# Reading the interface between a minibinder and a NUMOD4 domain-containing protein

The target is a NUMOD4 domain-containing protein from Limosilactobacillus, or possibly one domain of it: MKERWKTINGFPGYMVSDKGRVKSLEKKIIQSNGHPMTFPEKILKQTANDQGYLYVTLCMNHTHKVFKVHRLVLLTFGEKVMGKNIVHHKDHNRNNNNLTNLMWVTQKENVSFNSQCFLRDKSGRFTNEKFS

We start from this 86-residue minibinder: QKYITESQVRRIARRFDSYMSPPLRRALRENGGGAKVLSEEEYEELVAAAKERLGGNFSDKDLEAVLDRVLADFLNEKLSEEEEEQ

The site lies largely on the target's strands and loops. The binder's third helix runs past target I29, F39, K42, T57, C59 and H62. Its second helix meets target H62 and H64, while its N-terminal region reaches target Q31, H35 and M37.

All structures and binding outcomes here are computational estimates, and none has been measured. We compare each candidate with the parent sequence, meaning the best design so far, and carry an edit forward only if it improves on that parent.

## E77->M

Problem: Binder E77, in helix 3, forms a salt bridge with target K42. Is E77->M good or bad for binding?

Solution: Very bad, by prediction. The model finds no reliable placement for the binder. Methionine offers length without charge, so the lost pairing with lysine is the likely cause.

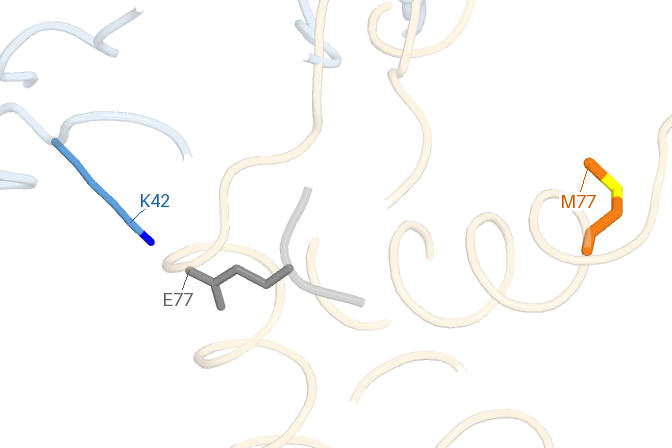
E77->M is overlaid on the parent pose near target K42, with the old side chain gray, the new one orange and the target blue. Only one of the repeated predictions is pictured each time, with dashes for its possible hydrogen bonds; the discussion ignores those that don't recur across predictions.

## L75->K

Problem: Binder L75, in helix 3, rests against target T57. We need a binder at least as good as the parent sequence. Does L75->K clear that bar?

Solution: No, it is predicted to fall far short, and its bound position becomes uncertain. Putting a charge where leucine lies against the target probably carries a desolvation cost.

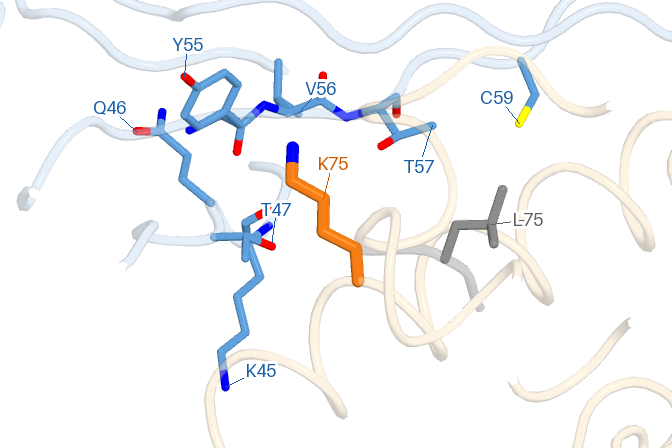
L75->K is overlaid on the parent pose near target K45, Y55 and T57.

## N76->L

Problem: Binder N76, in helix 3, touches target T57 and hydrogen-bonds to its backbone. Does N76->L sacrifice binding strength?

Solution: Yes, predicted strength drops sharply, and no dependable complex emerges. Leucine is similar in size, but its side chain cannot hydrogen-bond, which suggests that the amide matters.

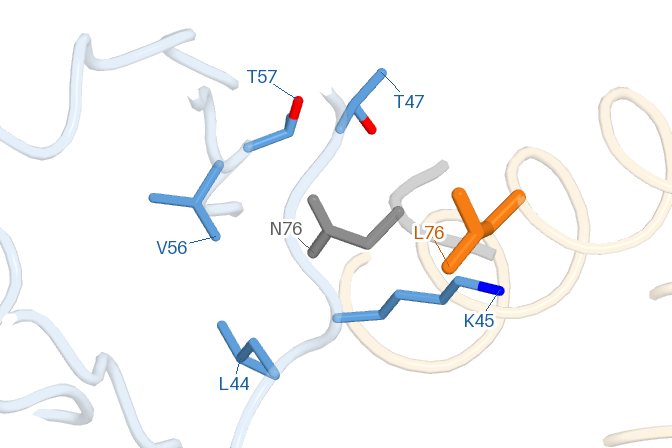
N76->L is overlaid on the parent pose near target L44, V56 and T57.

## S80->R

Problem: Binder S80, late in helix 3, only grazes target K45 and T47. Does S80->R help or hurt?

Solution: It hurts predicted binding. The arginine does lie against target T47, and binder E77 gains contact with target K45. Added positive charge near that lysine may outweigh both gains.

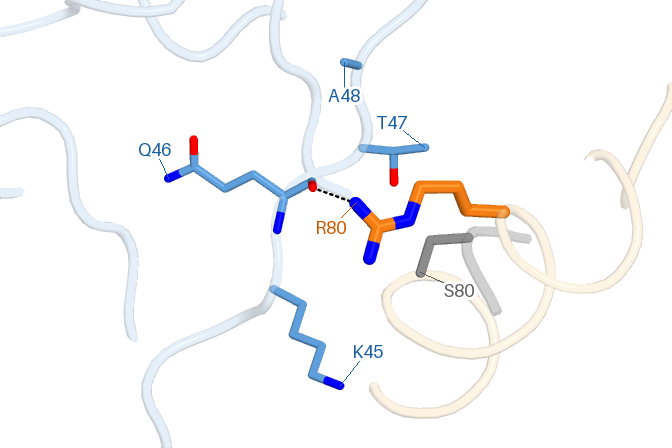
S80->R appears with target K45, Q46, T47 and A48.

## Y3->W

Problem: Binder Y3, in the N-terminal loop, leans on target H35. Is the Y3->W candidate worse at binding than the parent sequence?

Solution: No, they are predicted to be comparable, so the parent stays. The tryptophan lies against target E26, T38, F39 and P40 instead. Binder K2 gains contact with target M37, and binder G34 and D62 gain hydrogen bonds to the backbones of target H64 and I30, respectively. One arrangement seems to replace another of similar worth.

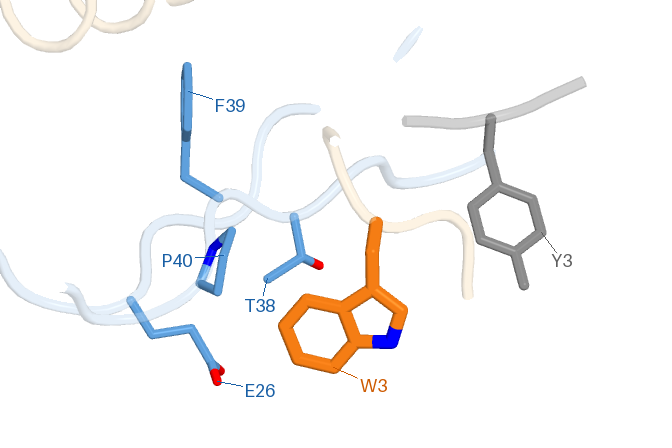
Y3->W appears in the candidate's pose with target E26, T38, F39 and P40.

## D68->L

Problem: Binder D68, in helix 3, contacts target C59 and M60 and hydrogen-bonds to the backbone of target N61. Is the D68->L candidate a poorer binder than the parent sequence?

Solution: Yes, far poorer in the model, with no trustworthy docking arrangement. Despite those nonpolar neighbors, this spot appears to need a hydrogen-bond acceptor.

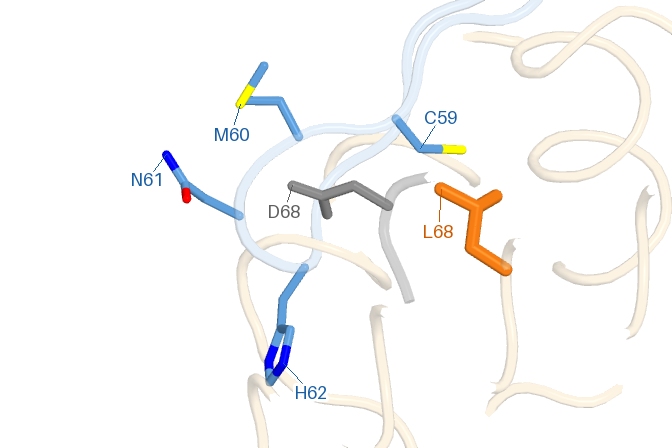
D68->L is overlaid on the parent pose near target C59, M60, N61 and H62.

## F58->N

Problem: Binder F58, in the loop before helix 3, nestles against target I29, Q31 and M37. Is F58->N good or bad for binding?

Solution: Bad, by a large predicted margin, and the binder's placement is unresolved. A small polar amide probably cannot replace the ring's broad hydrophobic surface.

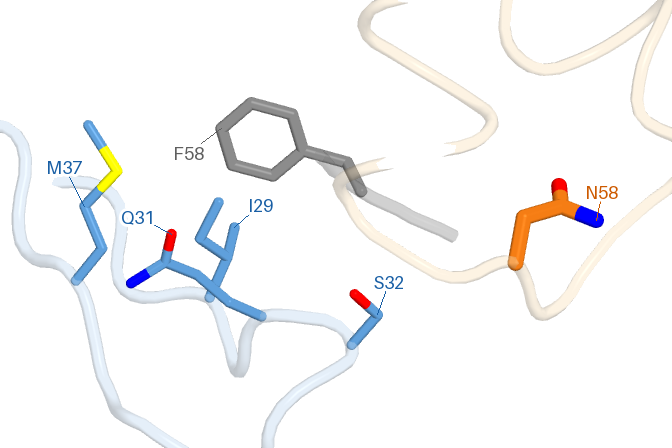
F58->N is overlaid on the parent pose near target I29, Q31 and M37.

## R69->L

Problem: Binder R69, in helix 3, lies against target S24 and F39, hydrogen-bonding to that serine and to the backbone of target P40. Does R69->L at least match the parent sequence?

Solution: No, computed binding falls far short, with no convincing pose. Leucine lacks arginine's reach and hydrogen-bond donors, and either loss could be responsible.

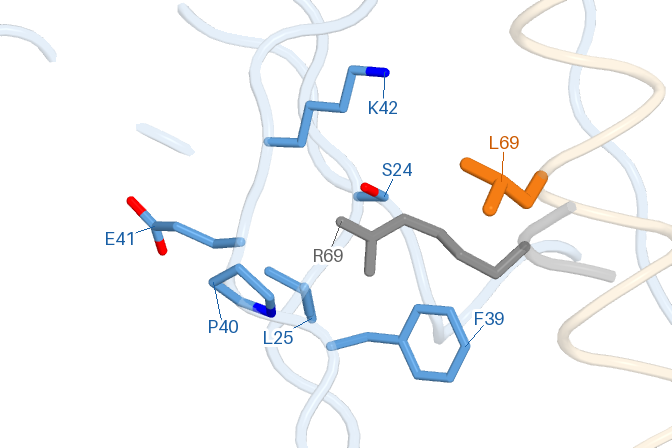
R69->L is overlaid on the parent pose near target S24, F39 and P40.

## E40->V

Problem: Binder E40, in helix 2, has no consistent contact with the target. Does E40->V cost binding strength?

Solution: Yes, the predicted cost is large, and the model cannot settle on a complex. The contacts do not explain this. Valine's low helix propensity is one possibility.

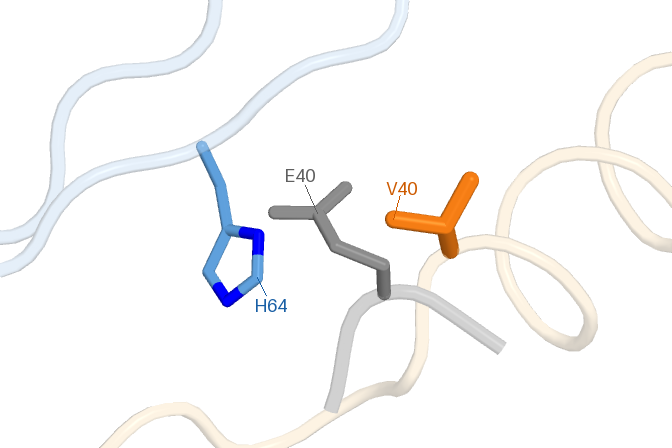
E40->V is overlaid on the parent pose near target H64.

## A72->Y

Problem: Binder A72, in helix 3, sits against target C59. Does A72->Y help or hurt?

Solution: It hurts predicted binding greatly, leaving the bound geometry in doubt. Alanine probably lets the helix approach more closely than a tyrosine ring allows.

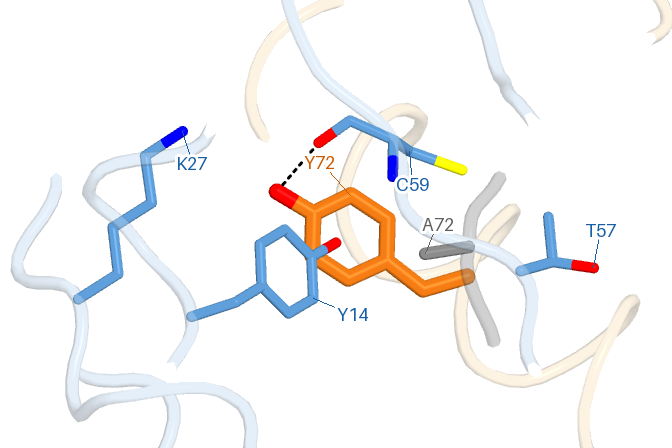
A72->Y appears with target Y14, K27, T57 and C59.

## I4->A

Problem: Binder I4, in the N-terminal loop, hydrogen-bonds through its backbone to target Q31. Does the I4->A candidate bind worse than the parent sequence?

Solution: Yes, it is expected to bind worse. Alanine keeps no lasting target contact. It has the same backbone groups, so isoleucine's branched side chain may help hold them in position.

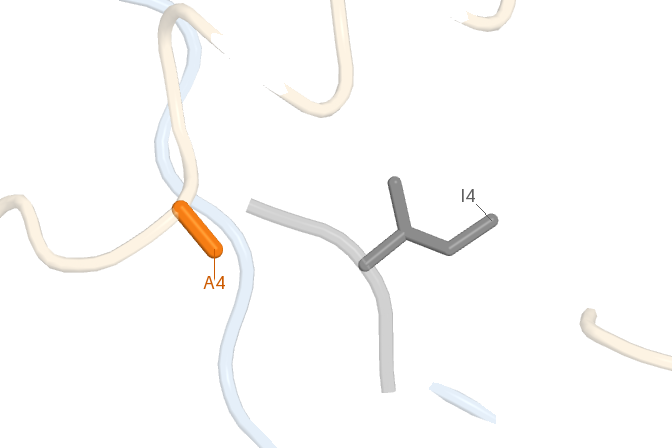
I4->A appears in the candidate's pose, with no target residue near enough to draw.

## D73->N

Problem: Binder D73, in helix 3, touches target K42 and forms a salt bridge with it. Does D73->N make a poorer binder than the parent sequence?

Solution: Yes, a far poorer one by prediction, without a credible pose. Asparagine nearly preserves the shape, which points to the negative charge as the important feature.

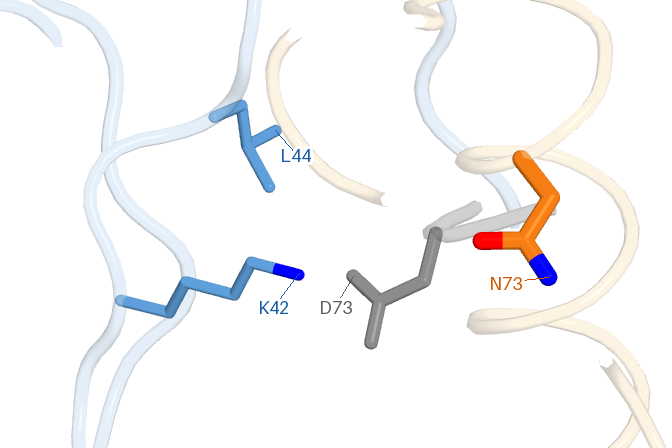
D73->N is overlaid on the parent pose near target K42 and L44.

## E6->Y

Problem: Binder E6, in helix 1, just brushes target M37. Is E6->Y good or bad for binding?

Solution: Very bad in the calculation, which no longer places the binder reliably. So faint a starting contact does not account for the loss.

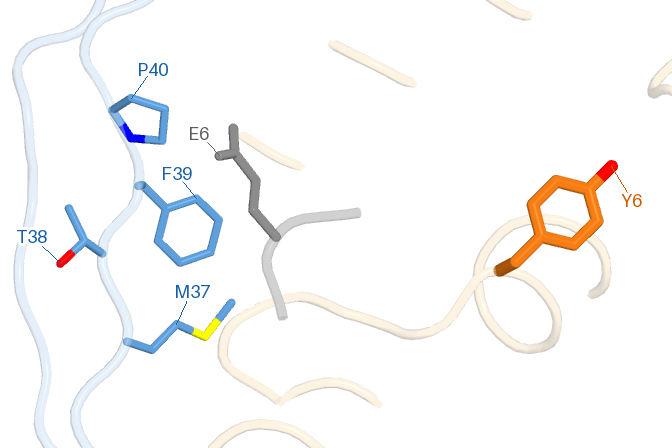
E6->Y is overlaid on the parent pose near target M37, T38, F39 and P40.

## Y43->Q

Problem: Binder Y43, in helix 2, rests on target H62 and H64. The parent sequence sets the bar. Does Y43->Q clear it?

Solution: No, predicted binding falls short. Glutamine only skims target H62, suggesting that a flexible amide covers the histidines less well than an aromatic ring.

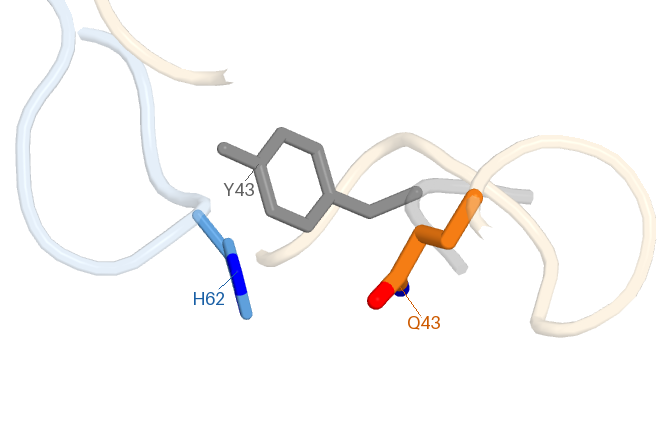
Y43->Q appears in the candidate's pose with target H62.

## Y43->D

Problem: The parent sequence still has Y43 against target H62 and H64. Does Y43->D sacrifice binding strength?

Solution: Yes, modelled strength falls, and the pose is uncertain. Both a neutral amide and an acid do worse than tyrosine, so the missing ring is the simplest shared explanation.

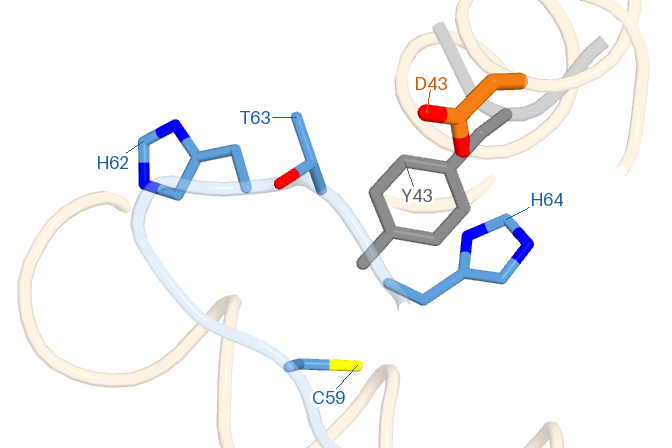
Y43->D appears with target C59, H62, T63 and H64.

## G33->D

Problem: Binder G33, in the loop after helix 1, makes no persistent target contact. Does G33->D help or hurt?

Solution: It helps predicted binding greatly, and this candidate becomes the parent sequence. The aspartate meets target R71 in a salt bridge and hydrogen-bonds to the backbone of target K68. Nearby, binder L28 gains contact with target Y55, while binder N31 hydrogen-bonds to target Q51 and, through its backbone, to target K68. Binder V9 loses contact with target F39. The acid probably anchors the loop at a basic patch and helps its neighbors engage.

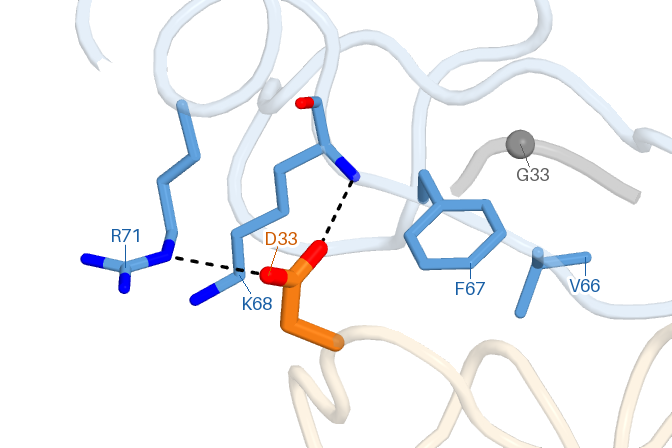
G33->D appears in the candidate's pose with target V66, F67, K68 and R71.

## A35->Y

Problem: In the parent sequence, now carrying D33, binder A35 lies in a short strand and shares a backbone hydrogen bond with target V66. Is the A35->Y candidate worse at binding?

Solution: No, it is predicted to be better and becomes the parent sequence. The backbone bond persists, and binder N76 loses a contact with target L44, so the contacts do not explain the gain. Tyrosine favors strands more than alanine does and may steady the pairing.

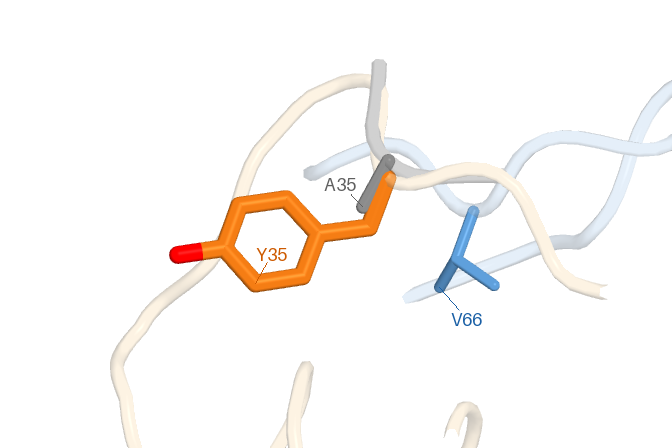
A35->Y appears with target V66.

## G32->L

Problem: Binder G32, in the loop before that strand, hydrogen-bonds through its backbone to target Y55. Is the G32->L candidate a poorer binder than the parent sequence carrying D33 and Y35?

Solution: Yes, far poorer by prediction, so glycine stays. The pose shifts, leucine finds no stable contact, and binder L28 loses its hold on target N49 and Y55. New contacts from binder V66 to target F39, and from binder D68 to target M60 and N61, do not compensate. The loop may need glycine's small size or unusual backbone angles.

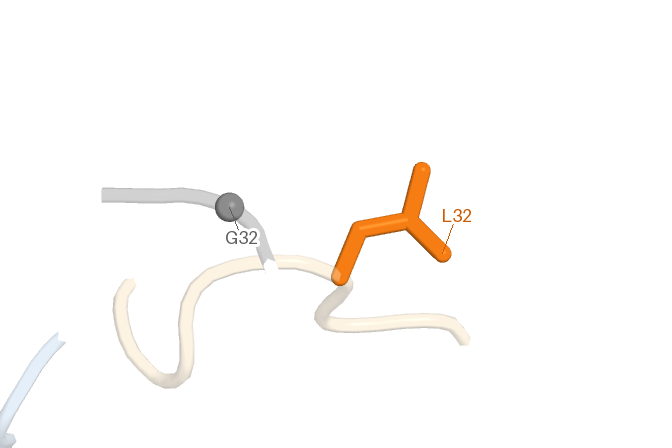
G32->L appears in the candidate's pose, with no target residue near enough to draw.

## What this target wants from a binder

The best design carries G33->D/A35->Y and is predicted to bind far better than the start, with a confidently modelled interface: QKYITESQVRRIARRFDSYMSPPLRRALRENGDGYKVLSEEEYEELVAAAKERLGGNFSDKDLEAVLDRVLADFLNEKLSEEEEEQ

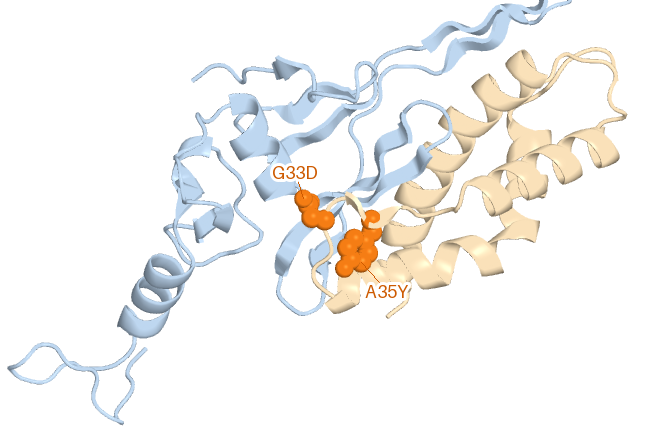
The whole complex shows the target in pale blue and the binder in pale orange, with the G33->D/A35->Y side chains as orange spheres.

Along binder helix 3, the predictions favor acids at 73 and 77 facing target K42, a hydrogen-bonding amide at 76 and a nonpolar side chain at 75 beside target T57, and a small residue at 72. They also favor binder D68 and R69, which in the final model hydrogen-bond to target H62 and S24, respectively. Elsewhere on the binder, they prefer aromatic rings at 43 and 58 and isoleucine over alanine at 4.

Both gains come from the binder's loop and short strand beside target V66, K68 and R71. Here the predictions favor glycine at 32, an acid at 33 and a strand-friendly tyrosine at 35.

They argue against neutralizing the salt bridges, trading hydrogen-bonding side chains for leucine, adding bulk at binder 32 or 72, or placing positive charge at binder 75 or 80. They also favor keeping binder E6 and E40, a reminder that a residue with little target contact is not necessarily free to change.